# Reading a nanobody interface with a glutaredoxin family protein, mutation by mutation

The target was a small glutaredoxin family protein from Flavobacteriales. The site consisted mostly of strands and their neighboring loops, with a helix alongside, and mixed hydrophobic side chains with several acidic ones.

Target sequence: MKPLIEKLLLEDATIHKVKYDKEWFYNLDDIAFYLKEDLSEVDFIHLPMLIFDEEEIVKCSTFEEIQRGRKEAK

Starting nanobody: EVQLVESGGGLVQPGGSLTLSCAASGSISSILQMAWYRQAPGKKRELVAGILRNGWTSYMDSVKGRFTISRDNAKNSVYLQMNSLRAEDTAVYYCAAVTGGELLKAYWGQGTLVTVSS

Here is the predicted structure of the unmutated complex.
Amino acid sequence: MKPLIEKLLLEDATIHKVKYDKEWFYNLDDIAFYLKEDLSEVDFIHLPMLIFDEEEIVKCSTFEEIQRGRKEAK
Amino acid sequence: EVQLVESGGGLVQPGGSLTLSCAASGSISSILQMAWYRQAPGKKRELVAGILRNGWTSYMDSVKGRFTISRDNAKNSVYLQMNSLRAEDTAVYYCAAVTGGELLKAYWGQGTLVTVSS
């Protein structure tokens, strides 16, 4: 399982993210592409994001939830 | 734990209007989002409209300009005003709440049927 470090996610411009309710939420499709993993078991919330200057409603989750869901996928 | 109580579904003619209501109770201080989803027979459940704790609203493309989500914080309730209803809006509509804190968790209402038919 590829190790995941939140600081690297925050610094990676290809991973879309938004701060909501004092927590960072990451676009799950971007994380799945980065990891090359199936994240279908990760609990999520739908949030609006600007992607290429268009507002999209995307599935997002926190770093902690992503790590928890990755364990359950094994 | 969050409990959701829905009301307002029914039978309506094309071009008509309905208002759906959803009251939340229980551990409501942790709710990050309330939303309406819908599921037509043989289709996946899809997000219709959502409202975030900070008041930000969002809509699926096919309902923009026709549906409005709103919230009454004093009653811990959200509403979906559905105008200019069409046959393709026929579905079971579900209220959902997503809570934060230690875990993201979704809670669902029982669903209310909206039928748009001549």

Residues are numbered sequentially along each chain, not by an antibody scheme. All structures and effects here come from a structure prediction model, and real binding may differ.

At the start, the nanobody's CDR1 and CDR2 loops covered target Y20, D21 and the strand from I45 to P48, while its framework met target H46. CDR3 reached across target F44 and I45 to the helix bearing E65 and R68. Each step mutated the template, the best design so far, and only a variant that ranked higher replaced it.

## 1. L52F

L52F was predicted to impair binding severely. The CDR2 leucine had rested against target Y20 and L47, and with phenylalanine the nanobody could not be placed with confidence. The rigid ring was probably a poor fit for that space.

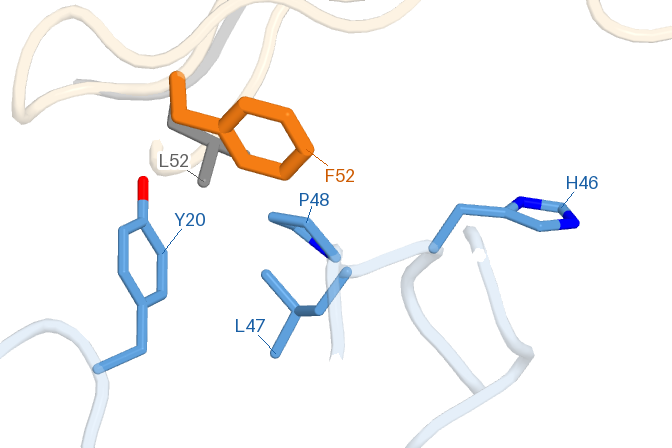
L52F beside target Y20, H46, L47 and P48, with the old side chain gray, the new one orange and target residues blue. The close-ups each come from a single predicted structure, whose polar contacts are dashed; a bond that most other predictions lack is treated as absent in the text.

## 2. L32Y/L104R

Predicted affinity fell sharply with L32Y/L104R. In CDR1, L32 had contacted target Y20, D21 and I45, while L104 in CDR3 had nestled among target F25, D43, F44, S61 and E65. No reliable complex emerged. Burying arginine beside two phenylalanines may have been costly, but either mutation could have been responsible.

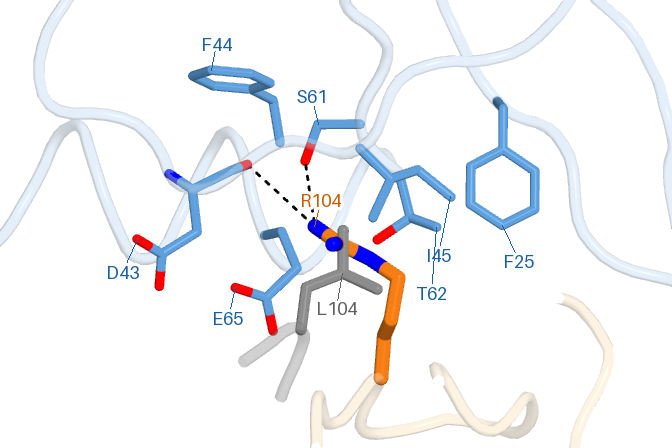
L104R among target F25, D43, F44, I45, S61, T62 and E65.

## 3. L32F

On its own, L32F was predicted to be very harmful, leaving the binding mode uncertain. The leucine's hydrogen bond to target Y20 had come from its backbone, which phenylalanine shares, so the likelier problem was extra bulk against target Y20 and I45.

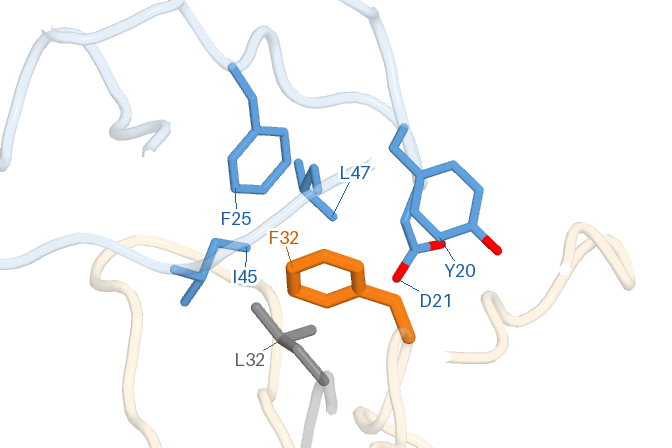
L32F near target Y20, D21, F25, I45 and L47.

## 4. L104Y

Predicted binding was greatly reduced by L104Y. An aromatic ring might seem a natural partner for target F25 and F44, yet no convincing arrangement was found. The hollow that held leucine may have been too tight for a long, flat side chain.

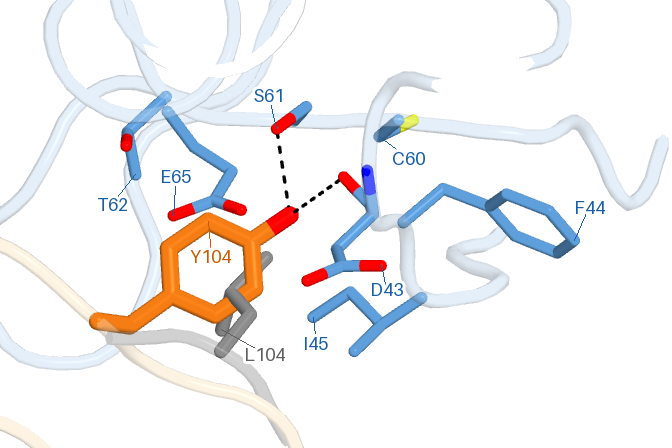
L104Y with target D43, F44, I45, C60, S61, T62 and E65.

## 5. Q33T

Q33T was predicted to diminish binding. The CDR1 glutamine had lain against target I45 and hydrogen-bonded to the backbone of target H46. Threonine was probably too short to reach that strand, although the variant's placement was too uncertain to tell.

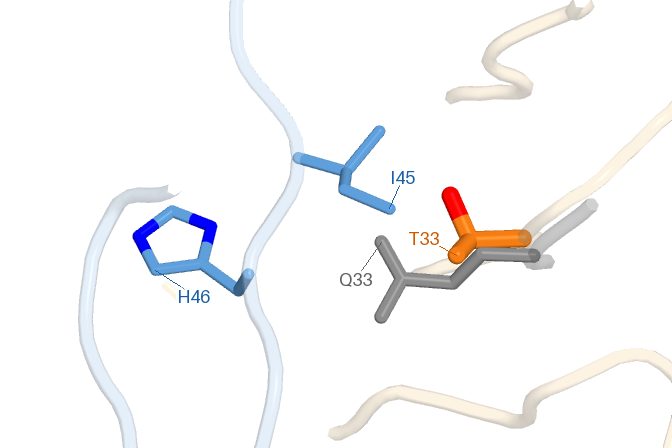
Q33T next to target I45 and H46.

## 6. L103E

With L103E, predicted binding was essentially unchanged, and the template kept its leucine. Glutamate leaned on target R68 as leucine had, without forming the salt bridge their charges might suggest. The neighboring binder residue L104 lost contact with target S61 at no evident cost.

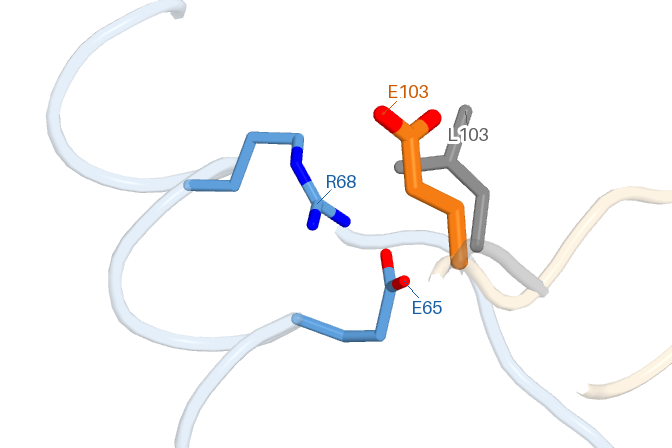
L103E alongside target E65 and R68.

## 7. L32H/L104P

L32H/L104P was predicted to impair binding badly, and its contacts could not be trusted. Histidine put a polar ring where leucine had met target Y20 and I45. Proline constrains a loop and lacks an amide hydrogen, which could have disrupted the backbone hydrogen bond from binder L104 to target E65. The two effects could not be separated.

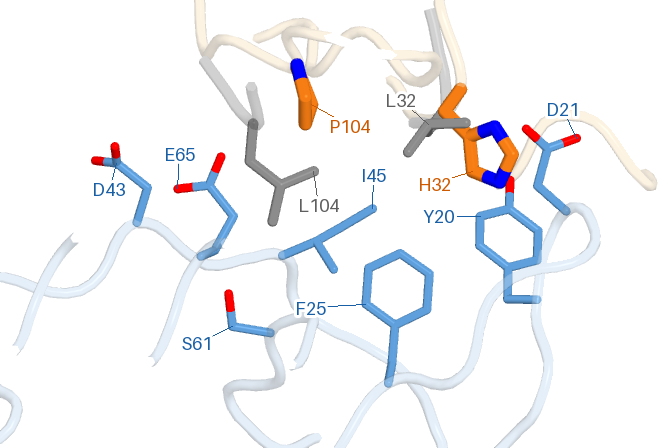
L32H/L104P laid onto the template's pose, with target Y20, D21, F25, D43, I45, S61 and E65.

## 8. V98Y/L103T

Predicted affinity fell with V98Y/L103T. These CDR3 positions had touched target I45 and R68, respectively, and the variant had no dependable bound structure. Since position 103 had already tolerated a polar residue, the bulky tyrosine was the likelier cause.

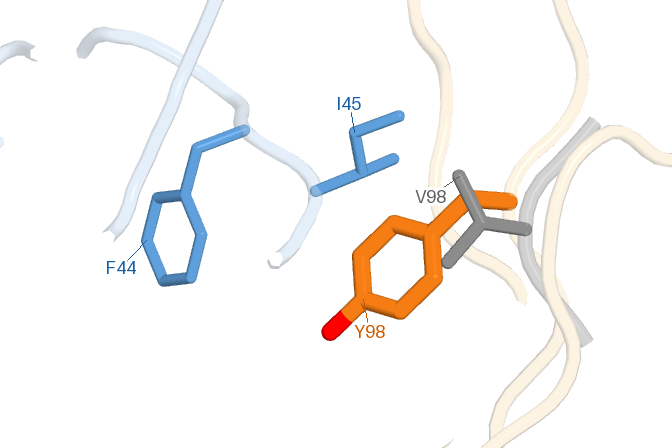
V98Y beside target F44 and I45.

## 9. L104H

L104H was predicted to diminish binding greatly, with no clear docking arrangement remaining. Histidine is flatter and more polar than leucine, and presumably could not reproduce its hydrophobic fit against target F25 and F44.

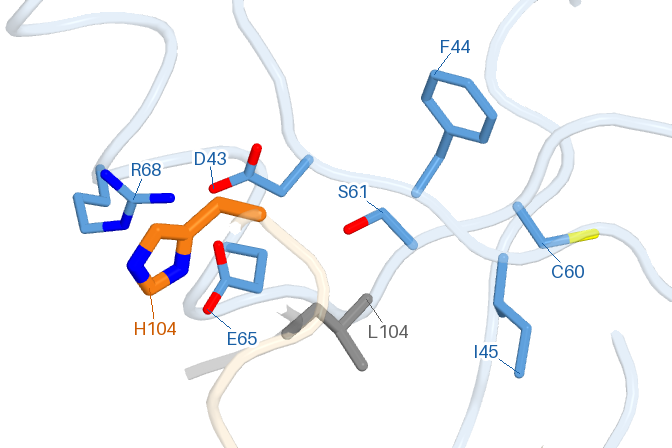
L104H laid onto the template's pose, with target D43, F44, I45, C60, S61, E65 and R68.

## 10. L52G/W56R

The CDR2 pair L52G/W56R was predicted to be highly harmful. Glycine removed the side chain that had met target Y20 and L47, while arginine replaced a ring lying on target P48. Lost hydrophobic contact was a plausible cause, but the uncertain complex could not show which mutation mattered more.

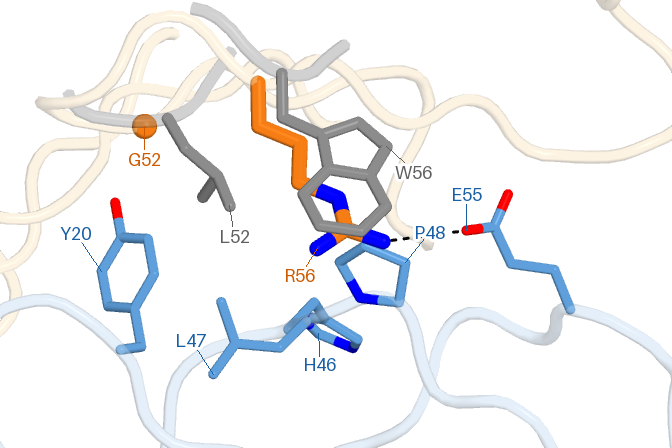
L52G/W56R near target Y20, H46, L47, P48 and E55.

## 11. V98L

V98L made predicted affinity fall steeply. Valine had sat against target I45, and one extra carbon with different branching left the nanobody without a reliable placement. This suggested a close fit in which shape mattered as much as hydrophobicity.

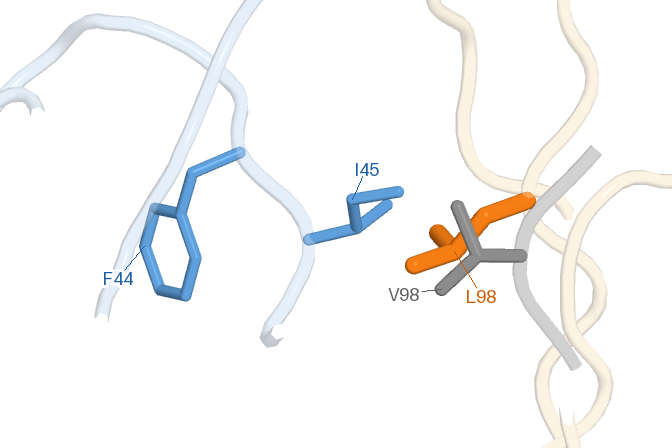
V98L next to target F44 and I45.

## 12. V98Y/L103D

For V98Y/L103D, predicted binding was strongly reduced. Tyrosine again replaced the compact valine at target I45, this time with aspartate at the position facing target R68. The larger loss than in step 8 hinted that position 103 could matter in this background, but there were no trustworthy contacts to explain why.

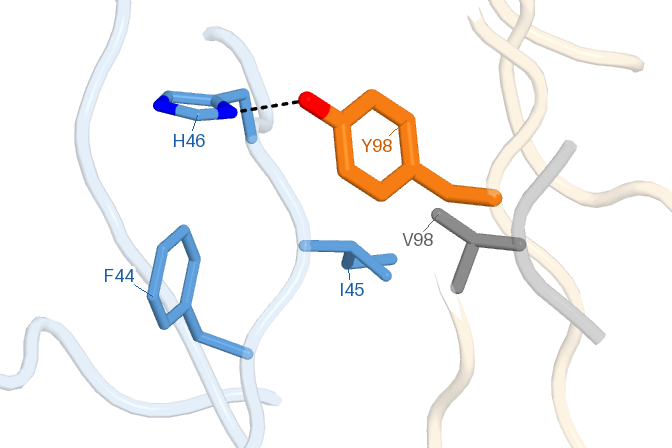
V98Y with target F44, I45 and H46.

## 13. Q33M/L104H

Q33M/L104H was predicted to impair binding heavily and gave no credible complex. Methionine lacks the amide with which glutamine had bonded to the backbone of target H46. Its share of the loss was unclear, because L104H alone had already been very damaging.

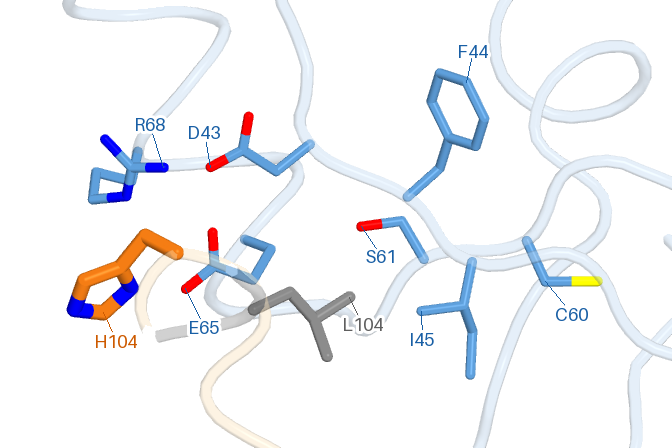
L104H among target D43, F44, I45, C60, S61, E65 and R68.

## 14. L103N

L103N was predicted to be harmless but no better, so it was not carried forward. Asparagine only grazed target E65 and R68, whereas leucine had rested on that arginine. The original contact apparently contributed little.

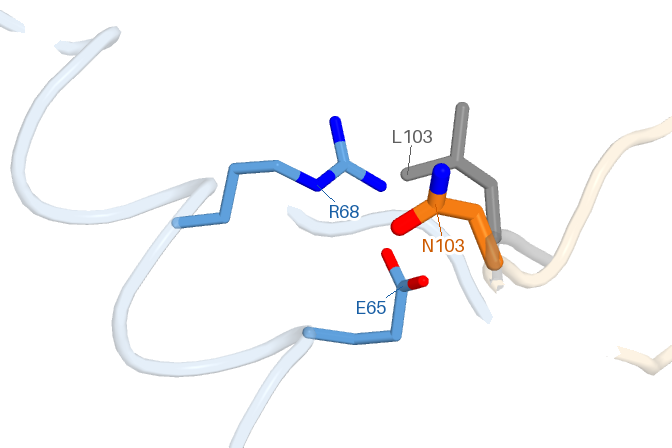
L103N near target E65 and R68.

## 15. L32G/L104Y

A large fall in predicted affinity followed L32G/L104Y, and the binding mode was unresolved. Glycine stripped away the side chain facing target Y20, D21 and I45, though the tyrosine alone had been enough for a large loss in step 4.

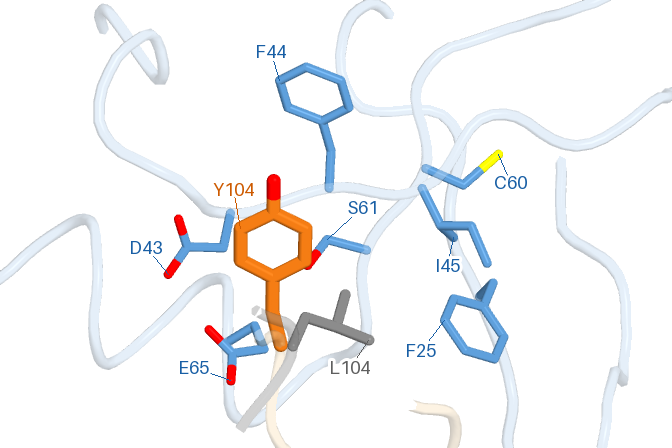
L104Y laid onto the template's pose, with target F25, D43, F44, I45, C60, S61 and E65.

## 16. E102L/A106I

E102L/A106I was predicted to boost binding substantially and became the template. In CDR3, A106 had made no consistent contact, but isoleucine reached target D43 and F44, plausibly covering more hydrophobic surface.

Position 102 stayed peripheral: glutamate had brushed target E64 and E65, and leucine brushed only E64. Removing a negative charge near those acids may still have eased repulsion. Neither mutation was tested alone, so the gain belonged to the pair.

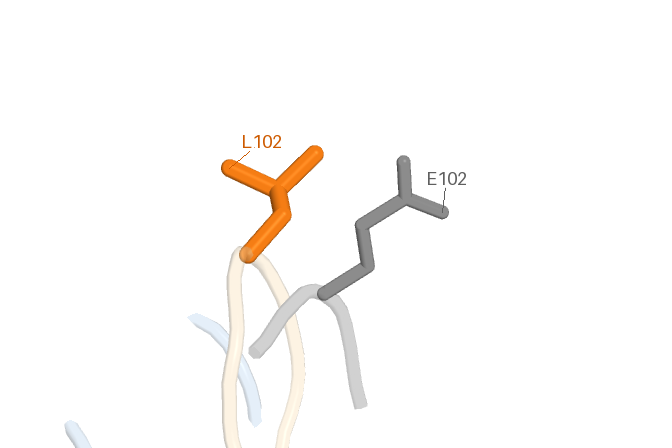
E102L, with no target residue close enough to be drawn.

## 17. W56K

W56K was predicted to improve binding and joined E102L/A106I in the template. Lysine kept the contact that tryptophan had made with target P48 and added a salt bridge to target E55. A hydrocarbon stem with a charged tip seemed well suited to a proline beside an acid. Arginine had offered similar chemistry in step 10, where L52G may have masked any benefit.

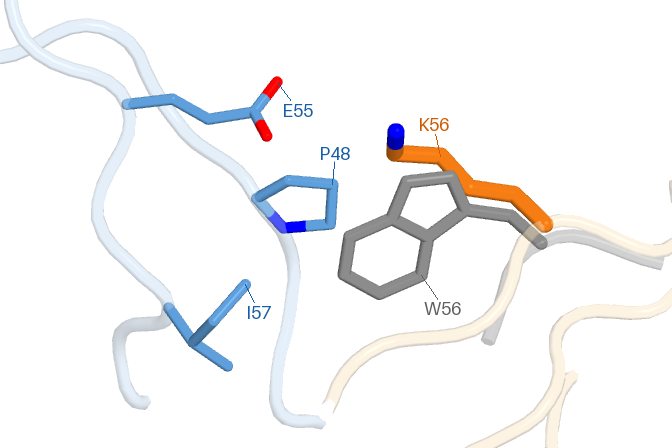
W56K beside target P48, E55 and I57.

## 18. Q33E/I106L

Predicted binding was reduced by Q33E/I106L, and the template stayed as it was. Binder E33 preserved glutamine's contacts and added a hydrogen bond to the target H46 side chain, but framework Y37 lost its own bond to that histidine and its packing against target F44 and H46. Binder L106 only skimmed target D43, giving up isoleucine's contact with F44.

Binder L102 gained contact with target E64 and made backbone hydrogen bonds to target T62 and E65. The losses around target F44 and H46 apparently outweighed these gains, though neither mutation could be singled out.

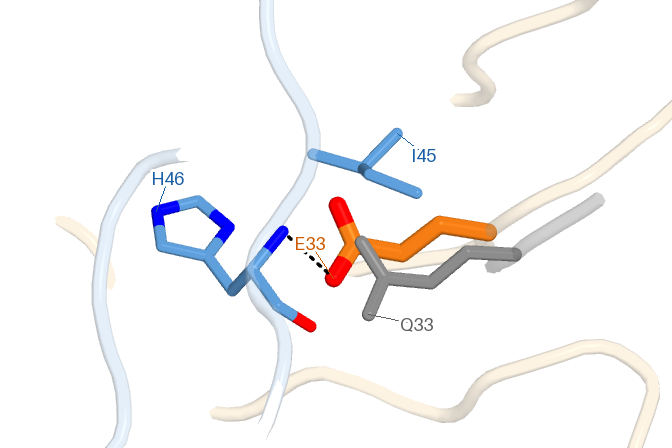
Q33E next to target I45 and H46.

## The best design

The highest-ranked variant carried W56K/E102L/A106I. It had a confidently modelled interface and was predicted to bind far better than the starting nanobody.

Final sequence: EVQLVESGGGLVQPGGSLTLSCAASGSISSILQMAWYRQAPGKKRELVAGILRNGKTSYMDSVKGRFTISRDNAKNSVYLQMNSLRAEDTAVYYCAAVTGGLLLKIYWGQGTLVTVSS

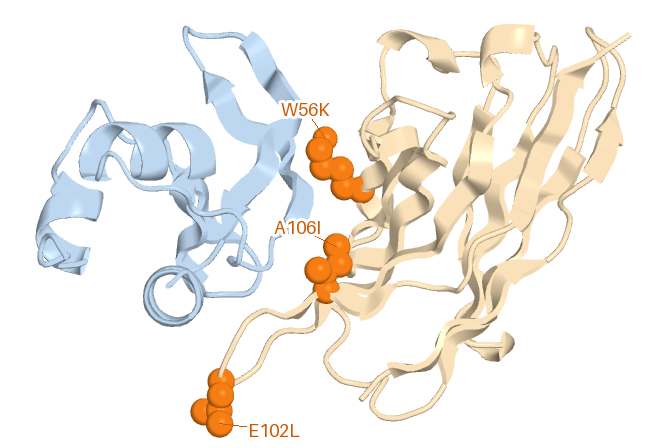
The final complex, with the target pale blue, the nanobody pale orange and the side chains of W56K/E102L/A106I as orange spheres.

## What this target wants from a binder

The predictions favored closely fitting aliphatic side chains at the heart of the interface: binder L32 and L52 around target Y20, binder V98 on target I45, and binder L104 against target F25 and F44. Polar contacts accompanied them, with binder Q33 and Y37 hydrogen-bonding to target H46 and binder R53 pairing with target D21, although Y37 and R53 were never varied.

Around that core, the predictions favored lysine at binder position 56, within reach of target E55. They also favored isoleucine at 106, against target F44, together with leucine in place of glutamate at 102, near the target's acidic helix residues. Binder position 103 was more forgiving, accepting glutamate or asparagine as single mutations.

The changes to avoid were rings at binder positions 32, 52 and 104, larger side chains at 98, and shortening Q33 to threonine. Predicted binding was best when the core was left intact and hydrophobic contact and complementary charge were added around it.